Engineer: Which surface of the target, a CdiI immunity protein domain-containing protein from Actinoplanes, does this nanobody cover?

The target sequence is: MAELEARSALQKVRDLLQSYVMDAGGMQGVRAEFEHTAQATTRFLRQELDALESVLADELPPGTLLRLVEDDANWGLDDPSDAGAAAFLREVADILRSVIDSAR

The starting nanobody is: EVQLVESGGGLVQPGGSLRLSCAASGRTKGVILMGWFRQAPGQEREFVALIKILSGLTDYSDSAKGRFTISRDNAKNTVYLQMNSLKPEDTGVYFCAARVKGPPSSFYWGQGTQVTVSS

Modelled complex:
Amino acid sequence: MAELEARSALQKVRDLLQSYVMDAGGMQGVRAEFEHTAQATTRFLRQELDALESVLADELPPGTLLRLVEDDANWGLDDPSDAGAAAFLREVADILRSVIDSAR
Amino acid sequence: EVQLVESGGGLVQPGGSLRLSCAASGRTKGVILMGWFRQAPGQEREFVALIKILSGLTDYSDSAKGRFTISRDNAKNTVYLQMNSLKPEDTGVYFCAARVKGPPSSFYWGQGTQVTVSS
């Protein structure tokens, strides 16, 4: 059960990155994608934020976060490491949280 | 330019079942989210169910949980809403919606299909 829930959190983060981050053209584009989604509903966004925070809090195998960002966000990191990937994902989480908090 | 066509609505008795379909056509490559909303006369349109096209992740309104199931057939660009244990309060026009990735992303709506639950 816990193993399936961990895989689900990673799959939700992959979906989040592919849906809103890949090809967004920068963090302003990422925010715009979240805002357009939030106009209709925040229900998925809340679940995806929860999953993202869970992934960031977990002790994942080395390289997991870096591959996640490089593969599913297609984003060139200034620091191409798990630490750089975590910082990037934290920025995405901060933006997402801000958008959710501003939506009704 | 995505077109959404709903089907499967009708008249059923309380406790009955219906399966709605929504077929997407046109530039469907960027569709990331599809789902169902409904509107009763004199009421605002309300969320029923959503599905993420890439992951299959689903979400339901409180009223739909346990009774309705959304599913997808990506080969046909179609989503389904299986509605079981229907109640008179489920009566309304059911609209399909799709979100297409941007920038900026956009929403598309179908024409709606009538669902009537009555004795």

Analyst: The site is a mostly helical surface of the target, taking in Asp15, Tyr20 and the stretch from Glu33 to Gln47. Numbering is sequential along each chain, with no antibody scheme. All structures and binding effects here come from computation rather than measurement.

Engineer: The first candidate is S55D, in the binder's CDR2 loop. Is it a gain-of-affinity change?

Analyst: The starting design has no reliable placement on the target, so Ser55's contacts are unknown. The change reduces predicted affinity, and the placement stays too uncertain to say why.

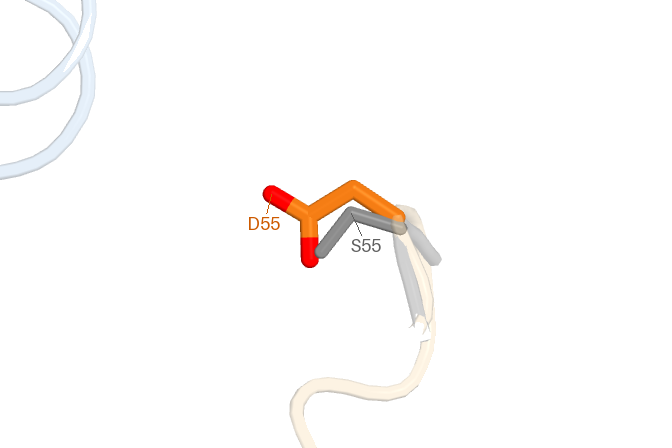
S55D, with the old binder laid onto the new pose, shows the old side chain in gray and the new in orange, with no target residue (otherwise blue) near enough to draw. Each close-up shows one of several predicted models, with close polar atoms joined by dashes; the description keeps to bonds found in a majority of the models.

Engineer: Would I51L, at another CDR2 position with unknown contacts, strengthen the binder's grip?

Analyst: No, predicted binding stays roughly where it was. Leu51 only grazes the target's Phe44, and the change is not kept.

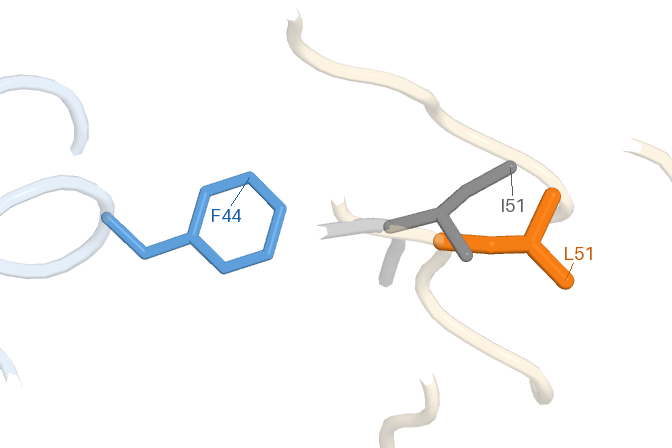
I51L is shown with the target's Phe44.

Engineer: Suppose someone swaps in K52A, trimming a CDR2 lysine with no established partner. Is that an upgrade?

Analyst: No, the prediction is more of a wash. The binder still has no dependable position, so this says little about the lysine's role.

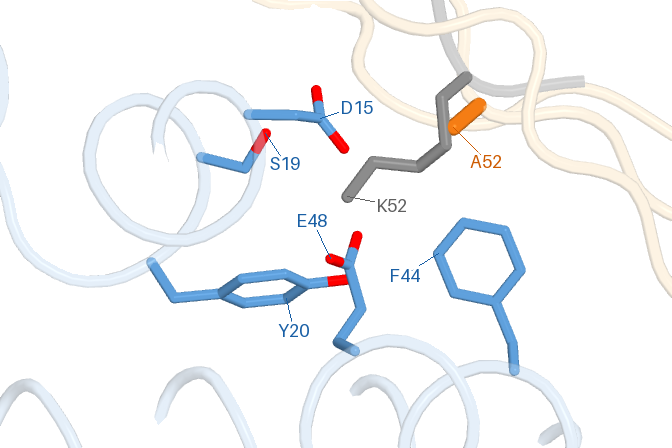
K52A is shown with the target's Asp15, Tyr20, Phe44 and Glu48.

Engineer: Evaluate D59E, which lengthens a CDR2 aspartate whose contacts are also unresolved.

Analyst: It probably underperforms the starting design, which remains the running best. No trustworthy contacts emerge to explain the predicted drop.

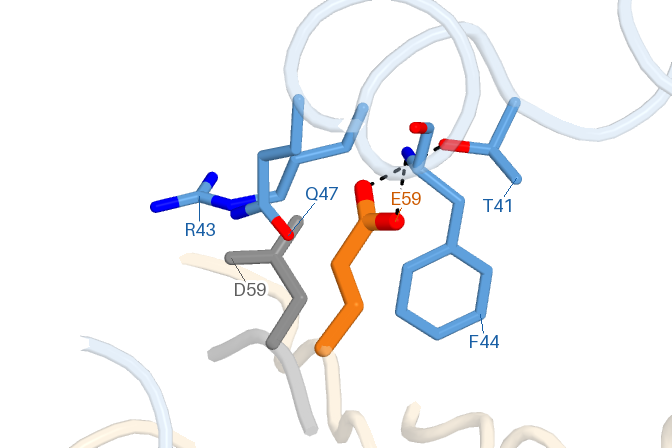
D59E is shown with the target's Thr41, Arg43 and Phe44.

Engineer: L57E puts an acid in place of a CDR2 leucine with no known contacts. Does it gain affinity?

Analyst: Yes, predicted affinity improves, making this the running best. Glu57 forms a salt bridge with the target's Lys12 and lies against Phe44. A charged tip on a short hydrocarbon stem can do both, which may help fix the binder's orientation.

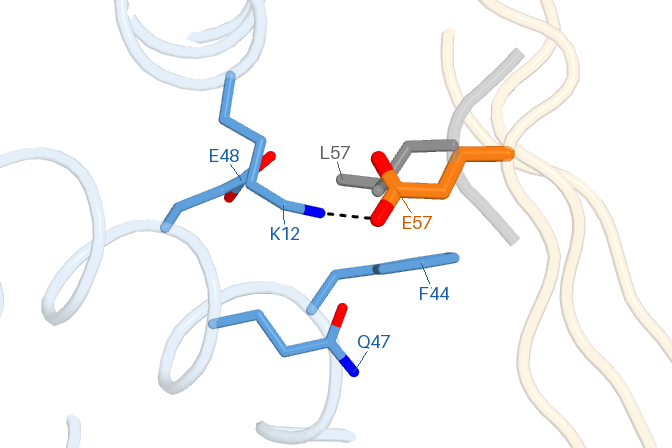
L57E is shown with the target's Lys12 and Phe44.

Engineer: In CDR3, Ser106 just brushes the target's His36. Would S106D tighten the grip?

Analyst: No, modelled binding hardly moves, so serine stays. Asp106 finds no lasting partner, and the binder's Arg99 stops packing against the target's Glu33.

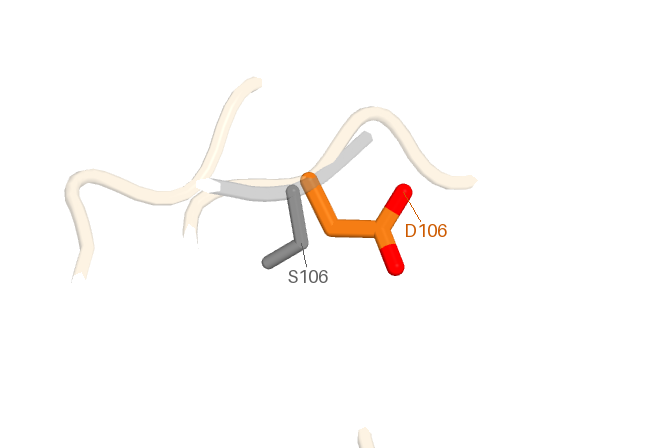
S106D is shown with no target residue near enough to draw.

Engineer: Suppose K52A, K101Y and S105K go in together. What do they replace, and is that an upgrade?

Analyst: Lys52 forms salt bridges with the target's Asp15 and Glu48 and rests on Phe44. In CDR3, Lys101 hydrogen-bonds to the target's Gln18 backbone and touches Ser19, while Ser105 hydrogen-bonds to its Glu33 and His36. The set is a predicted downgrade, and the binder loses its defined placement. Removing those polar contacts may be responsible, but no single change can be blamed.

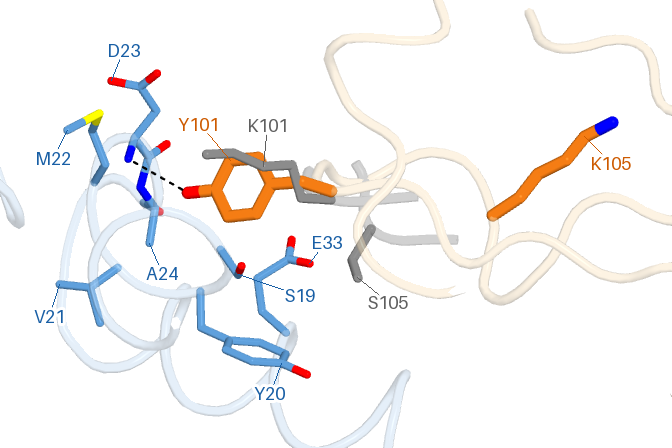
K101Y and S105K are shown with the target's Ser19, Tyr20, Asp23 and Glu33.

Engineer: Leu33, in CDR1, sits against the target's Phe44. How does L33H compare with the running best?

Analyst: It is predicted to underperform by a wide margin, with no reliable bound arrangement. A polar imidazole is probably a poor substitute for leucine in this hydrophobic contact.

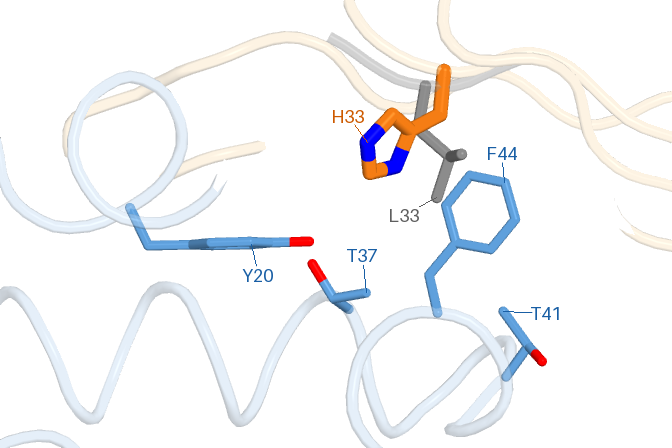
L33H is shown with the target's Tyr20, Thr37 and Phe44.

Engineer: Does combining L54I in CDR2 with R99Q and P103S in CDR3 raise affinity?

Analyst: Beforehand, Leu54 skims the target's Asp15, and Pro103 its Asp23 and Glu33. Arg99 forms a salt bridge with the target's Glu33, hydrogen-bonds to that residue's backbone and to Thr37, and leans on His36. With the changes, predicted affinity improves greatly, and all three enter the running best.

Ile54 now lies against the target's Asp15, Gln18 and Ser19. Gln99 hydrogen-bonds to both backbone and side chain of its Glu33 and Thr37, while Ser103 makes only glancing contact. The binder's Ile32, Leu33 and Ser55 gain packing, as its Phe47, Leu50 and Tyr60 lose contacts at the target's Thr41 and Arg43. The loops may be seating better, though this candidate alone cannot divide the credit.

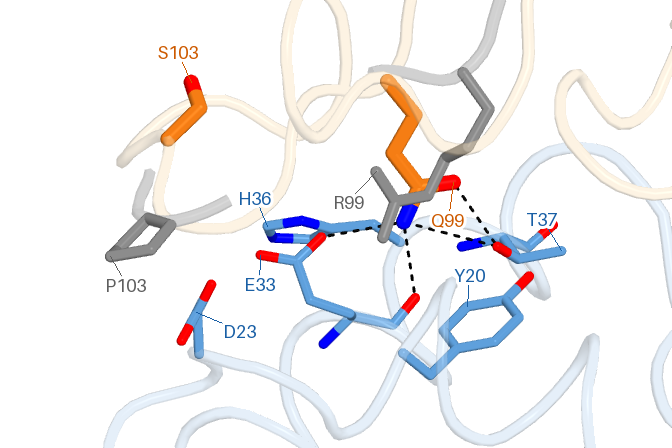
R99Q and P103S are shown with the target's Glu33, His36 and Thr37.

Engineer: The binder's Leu33 now rests on the target's Thr37 as well as Phe44. Would L33I strengthen the grip?

Analyst: No, the predicted grip weakens sharply, so leucine stays. Ile33 touches the same two residues, so the contacts do not explain the drop. Isoleucine branches closer to the backbone, which may distort the fit. Being hydrophobic appears not to be enough here.

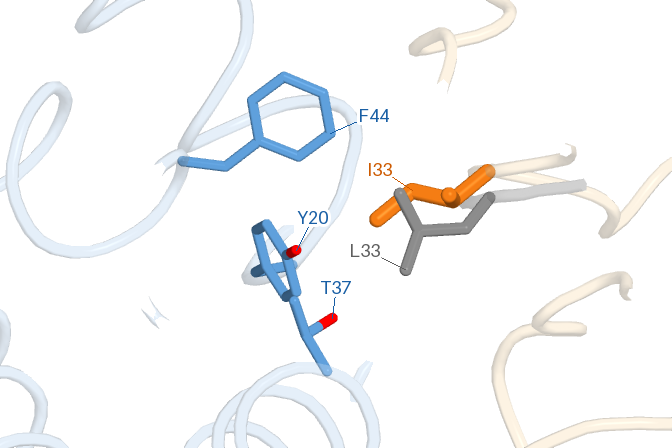
L33I is shown with the target's Tyr20, Thr37 and Phe44.

Engineer: Suppose Q99R returns the glutamine that bonds to the target's Glu33 and Thr37 to arginine. Is that an upgrade?

Analyst: No, it is a predicted downgrade. Arginine regains the salt bridge with the target's Glu33 but lacks glutamine's hydrogen bonds, and packing elsewhere partly reverts. This isolates Gln99 as a contributor to the earlier gain and suggests that a well-fitted amide matters more here than opposite charge.

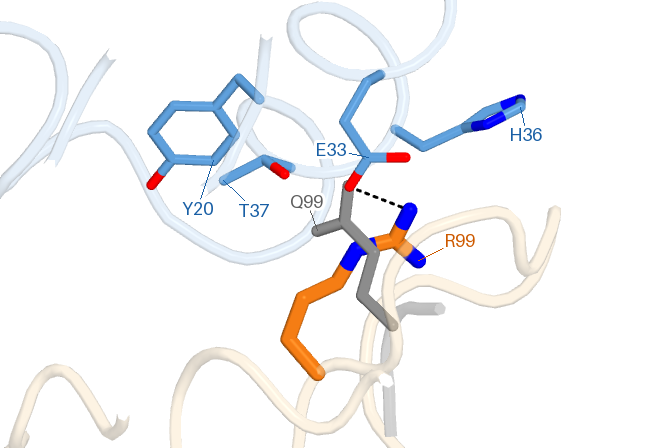
Q99R is shown with the target's Glu33, His36 and Thr37.

Engineer: In the running best, Lys52 lies against the target's Tyr20 and Phe44 and forms a salt bridge with Glu48. Evaluate K52M.

Analyst: It is predicted to outperform that design and becomes the running best. Met52 keeps both aromatic contacts without the salt bridge, and the binder's Lys101 now reaches the target's Tyr20. Glu57 loses its pairing with the target's Lys12, while the binder's Lys65 no longer sits near the target's like-charged Arg43. Methionine is long and flexible like lysine, so it may fill the space beside the rings without the cost of burying a charge.

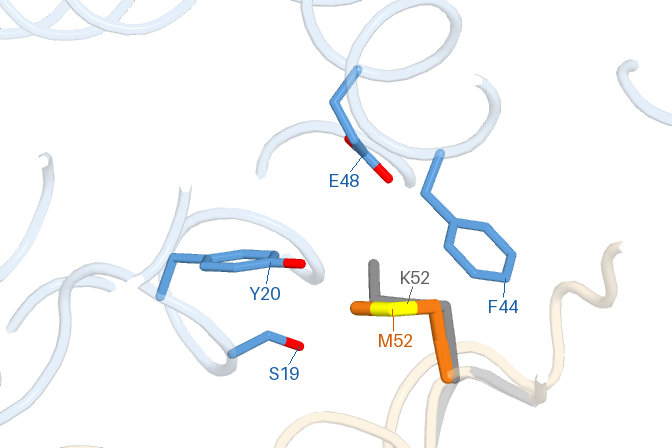
K52M is shown with the target's Tyr20, Phe44 and Glu48.

Engineer: The binder's Leu33 still contacts the target's Thr37 and Phe44. Is L33M a gain-of-affinity change?

Analyst: No, computed affinity is about unchanged, and leucine is kept. Met33 has the same partners. The binder's Leu50 gains contact with the target's Thr41, while Gln99 loses its bond to the target's Thr37 backbone. Unlike histidine and isoleucine, methionine is both nonpolar and unbranched near the backbone, which may be why it is tolerated.

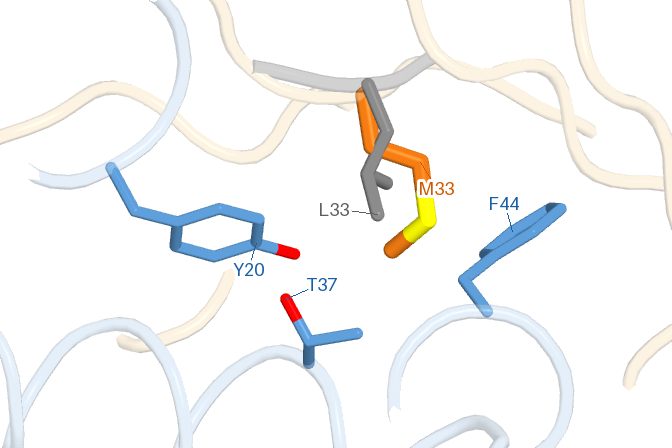
L33M is shown with the target's Tyr20, Thr37 and Phe44.

Engineer: Ser55 now sits against the target's Arg7 and Asp15. Would S55D strengthen the binder's grip in this setting?

Analyst: No, predicted binding stays about level, so serine remains. Asp55 forms a salt bridge with the target's Lys12 but also comes close to its negatively charged Asp15, and attraction and repulsion may cancel. The binder also loses Asp59's salt bridge to the target's Arg43 and Lys101's contact with the target's Ala24.

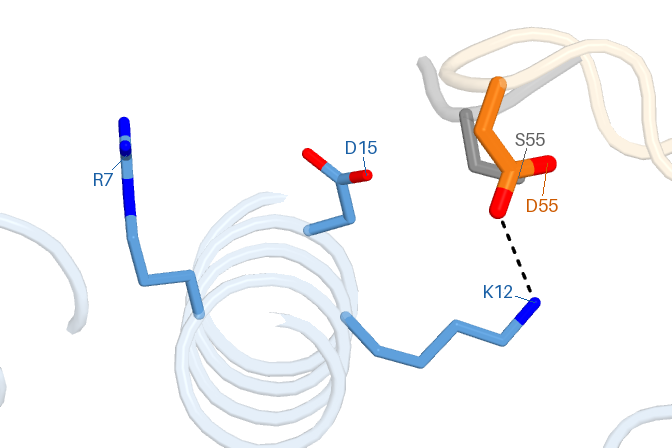
S55D is shown with the target's Arg7, Lys12 and Asp15.

Engineer: Suppose someone makes M52D, Q99Y and K101R at once. Would that be an upgrade?

Analyst: Met52 rests on the target's Tyr20 and Phe44, and Gln99 bonds to its Glu33 and Thr37. Lys101 hydrogen-bonds to the target's backbone at Gln18, Ser19 and Met22, and touches Tyr20, Ala24 and Glu33. Replacing all three is a large predicted downgrade, leaving no dependable placement. An acid beside aromatic rings, or bulkier groups in closely fitted polar sites, could each do harm, but their effects cannot be separated.

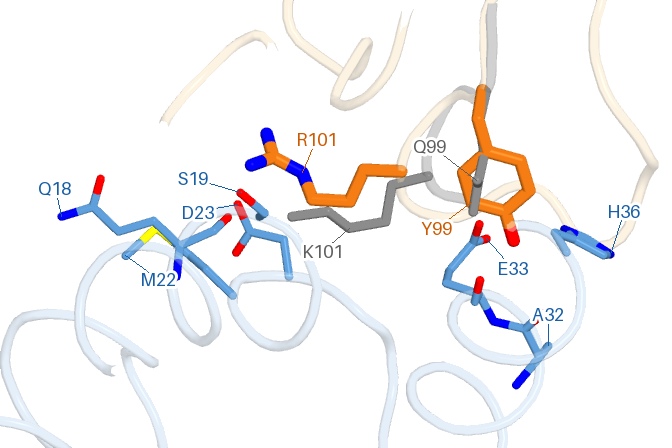
K101R and Q99Y, with the variant laid onto the earlier design's pose, are shown with the target's Gln18, Ser19, Met22, Glu33 and His36.

Engineer: Evaluate Q99G alone, which removes the side chain that bonds to the target's Glu33 and Thr37 and leans on His36.

Analyst: It is expected to fall far short of the running best. Gly99 has no lasting contact with the target. The binder's Leu33 also comes off the target's Phe44, and Lys101 off the target's Tyr20 and Ala24, so the glutamine probably helps hold its neighbours in place.

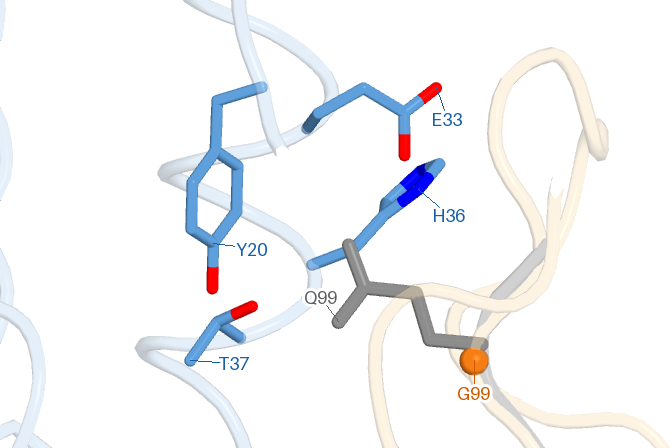
Q99G is shown with the target's Tyr20, Glu33, His36 and Thr37.

Engineer: Q99N keeps the amide that makes those bonds, on a chain one carbon shorter. Does it gain affinity?

Analyst: No, it reduces predicted affinity, though less than glycine does. Asn99 only grazes the target's Glu33, His36 and Thr37, and the binder again loses Leu33's contact with the target's Phe44 and Lys101's with Ala24. The amide seems to need glutamine's full reach.

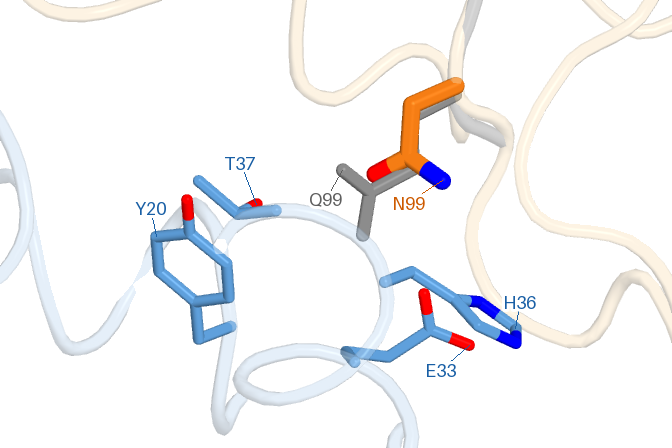
Q99N is shown with the target's Glu33, His36 and Thr37.

Engineer: The binder's Asp59 hydrogen-bonds to the target's Thr41, forms a salt bridge with Arg43 and touches Phe44. Would D59E tighten the grip now?

Analyst: No, modelled binding stays roughly where it was, and aspartate is kept. Glu59 retains the hydrogen bond and lies against all three residues, but lacks the salt bridge. The binder's Leu50 gains contact with the target's Thr41, while Leu33 leaves the target's Phe44, so gains and losses may balance.

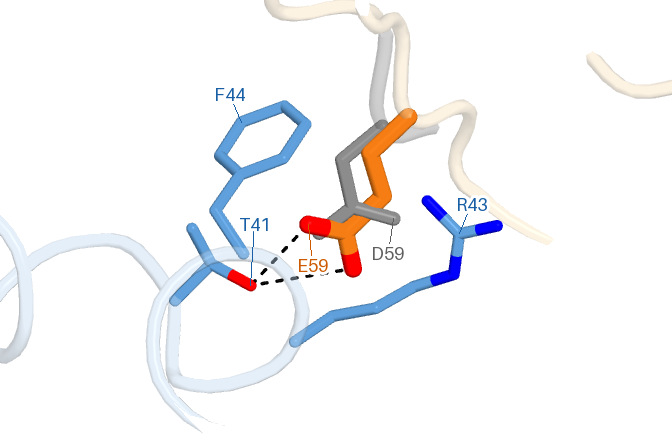
D59E is shown with the target's Thr41, Arg43 and Phe44.

Engineer: Which design is the best overall?

Analyst: It carries K52M, L54I, L57E, R99Q and P103S. It is predicted to bind far better than the start, with a confidently modelled interface.

Its sequence is: EVQLVESGGGLVQPGGSLRLSCAASGRTKGVILMGWFRQAPGQEREFVALIMIISGETDYSDSAKGRFTISRDNAKNTVYLQMNSLKPEDTGVYFCAAQVKGSPSSFYWGQGTQVTVSS

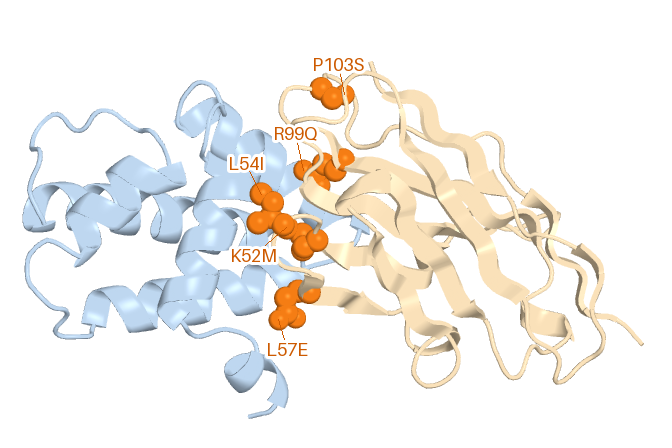
The whole final complex is shown with the target in pale blue, the binder in pale orange and the side chains that differ from the start as orange spheres.

Engineer: What does this target want from a binder?

Analyst: The predictions favor nonpolar side chains around the target's Tyr20 and Phe44, supplied by the binder's Ile32, Leu33, Leu50 and Met52. Binder position 33 takes leucine or methionine, and position 52 does better with methionine than lysine. In CDR3 they favor glutamine at 99, whose amide reaches the target's Glu33 and Thr37. The binder's Lys101 bonds to the target's backbone and Ile54 covers the target's Asp15, Gln18 and Ser19, though neither is tested alone.

Acids at binder positions 57 and 59 meet positive charges, which in the final model are the target's Arg7 and Arg43. The predictions argue against histidine or isoleucine at binder position 33, and against shortening Gln99 or exchanging it for arginine. They also give no reason to add a salt bridge for its own sake, since at binder positions 52 and 99 a neutral side chain does better than one that pairs with a target charge.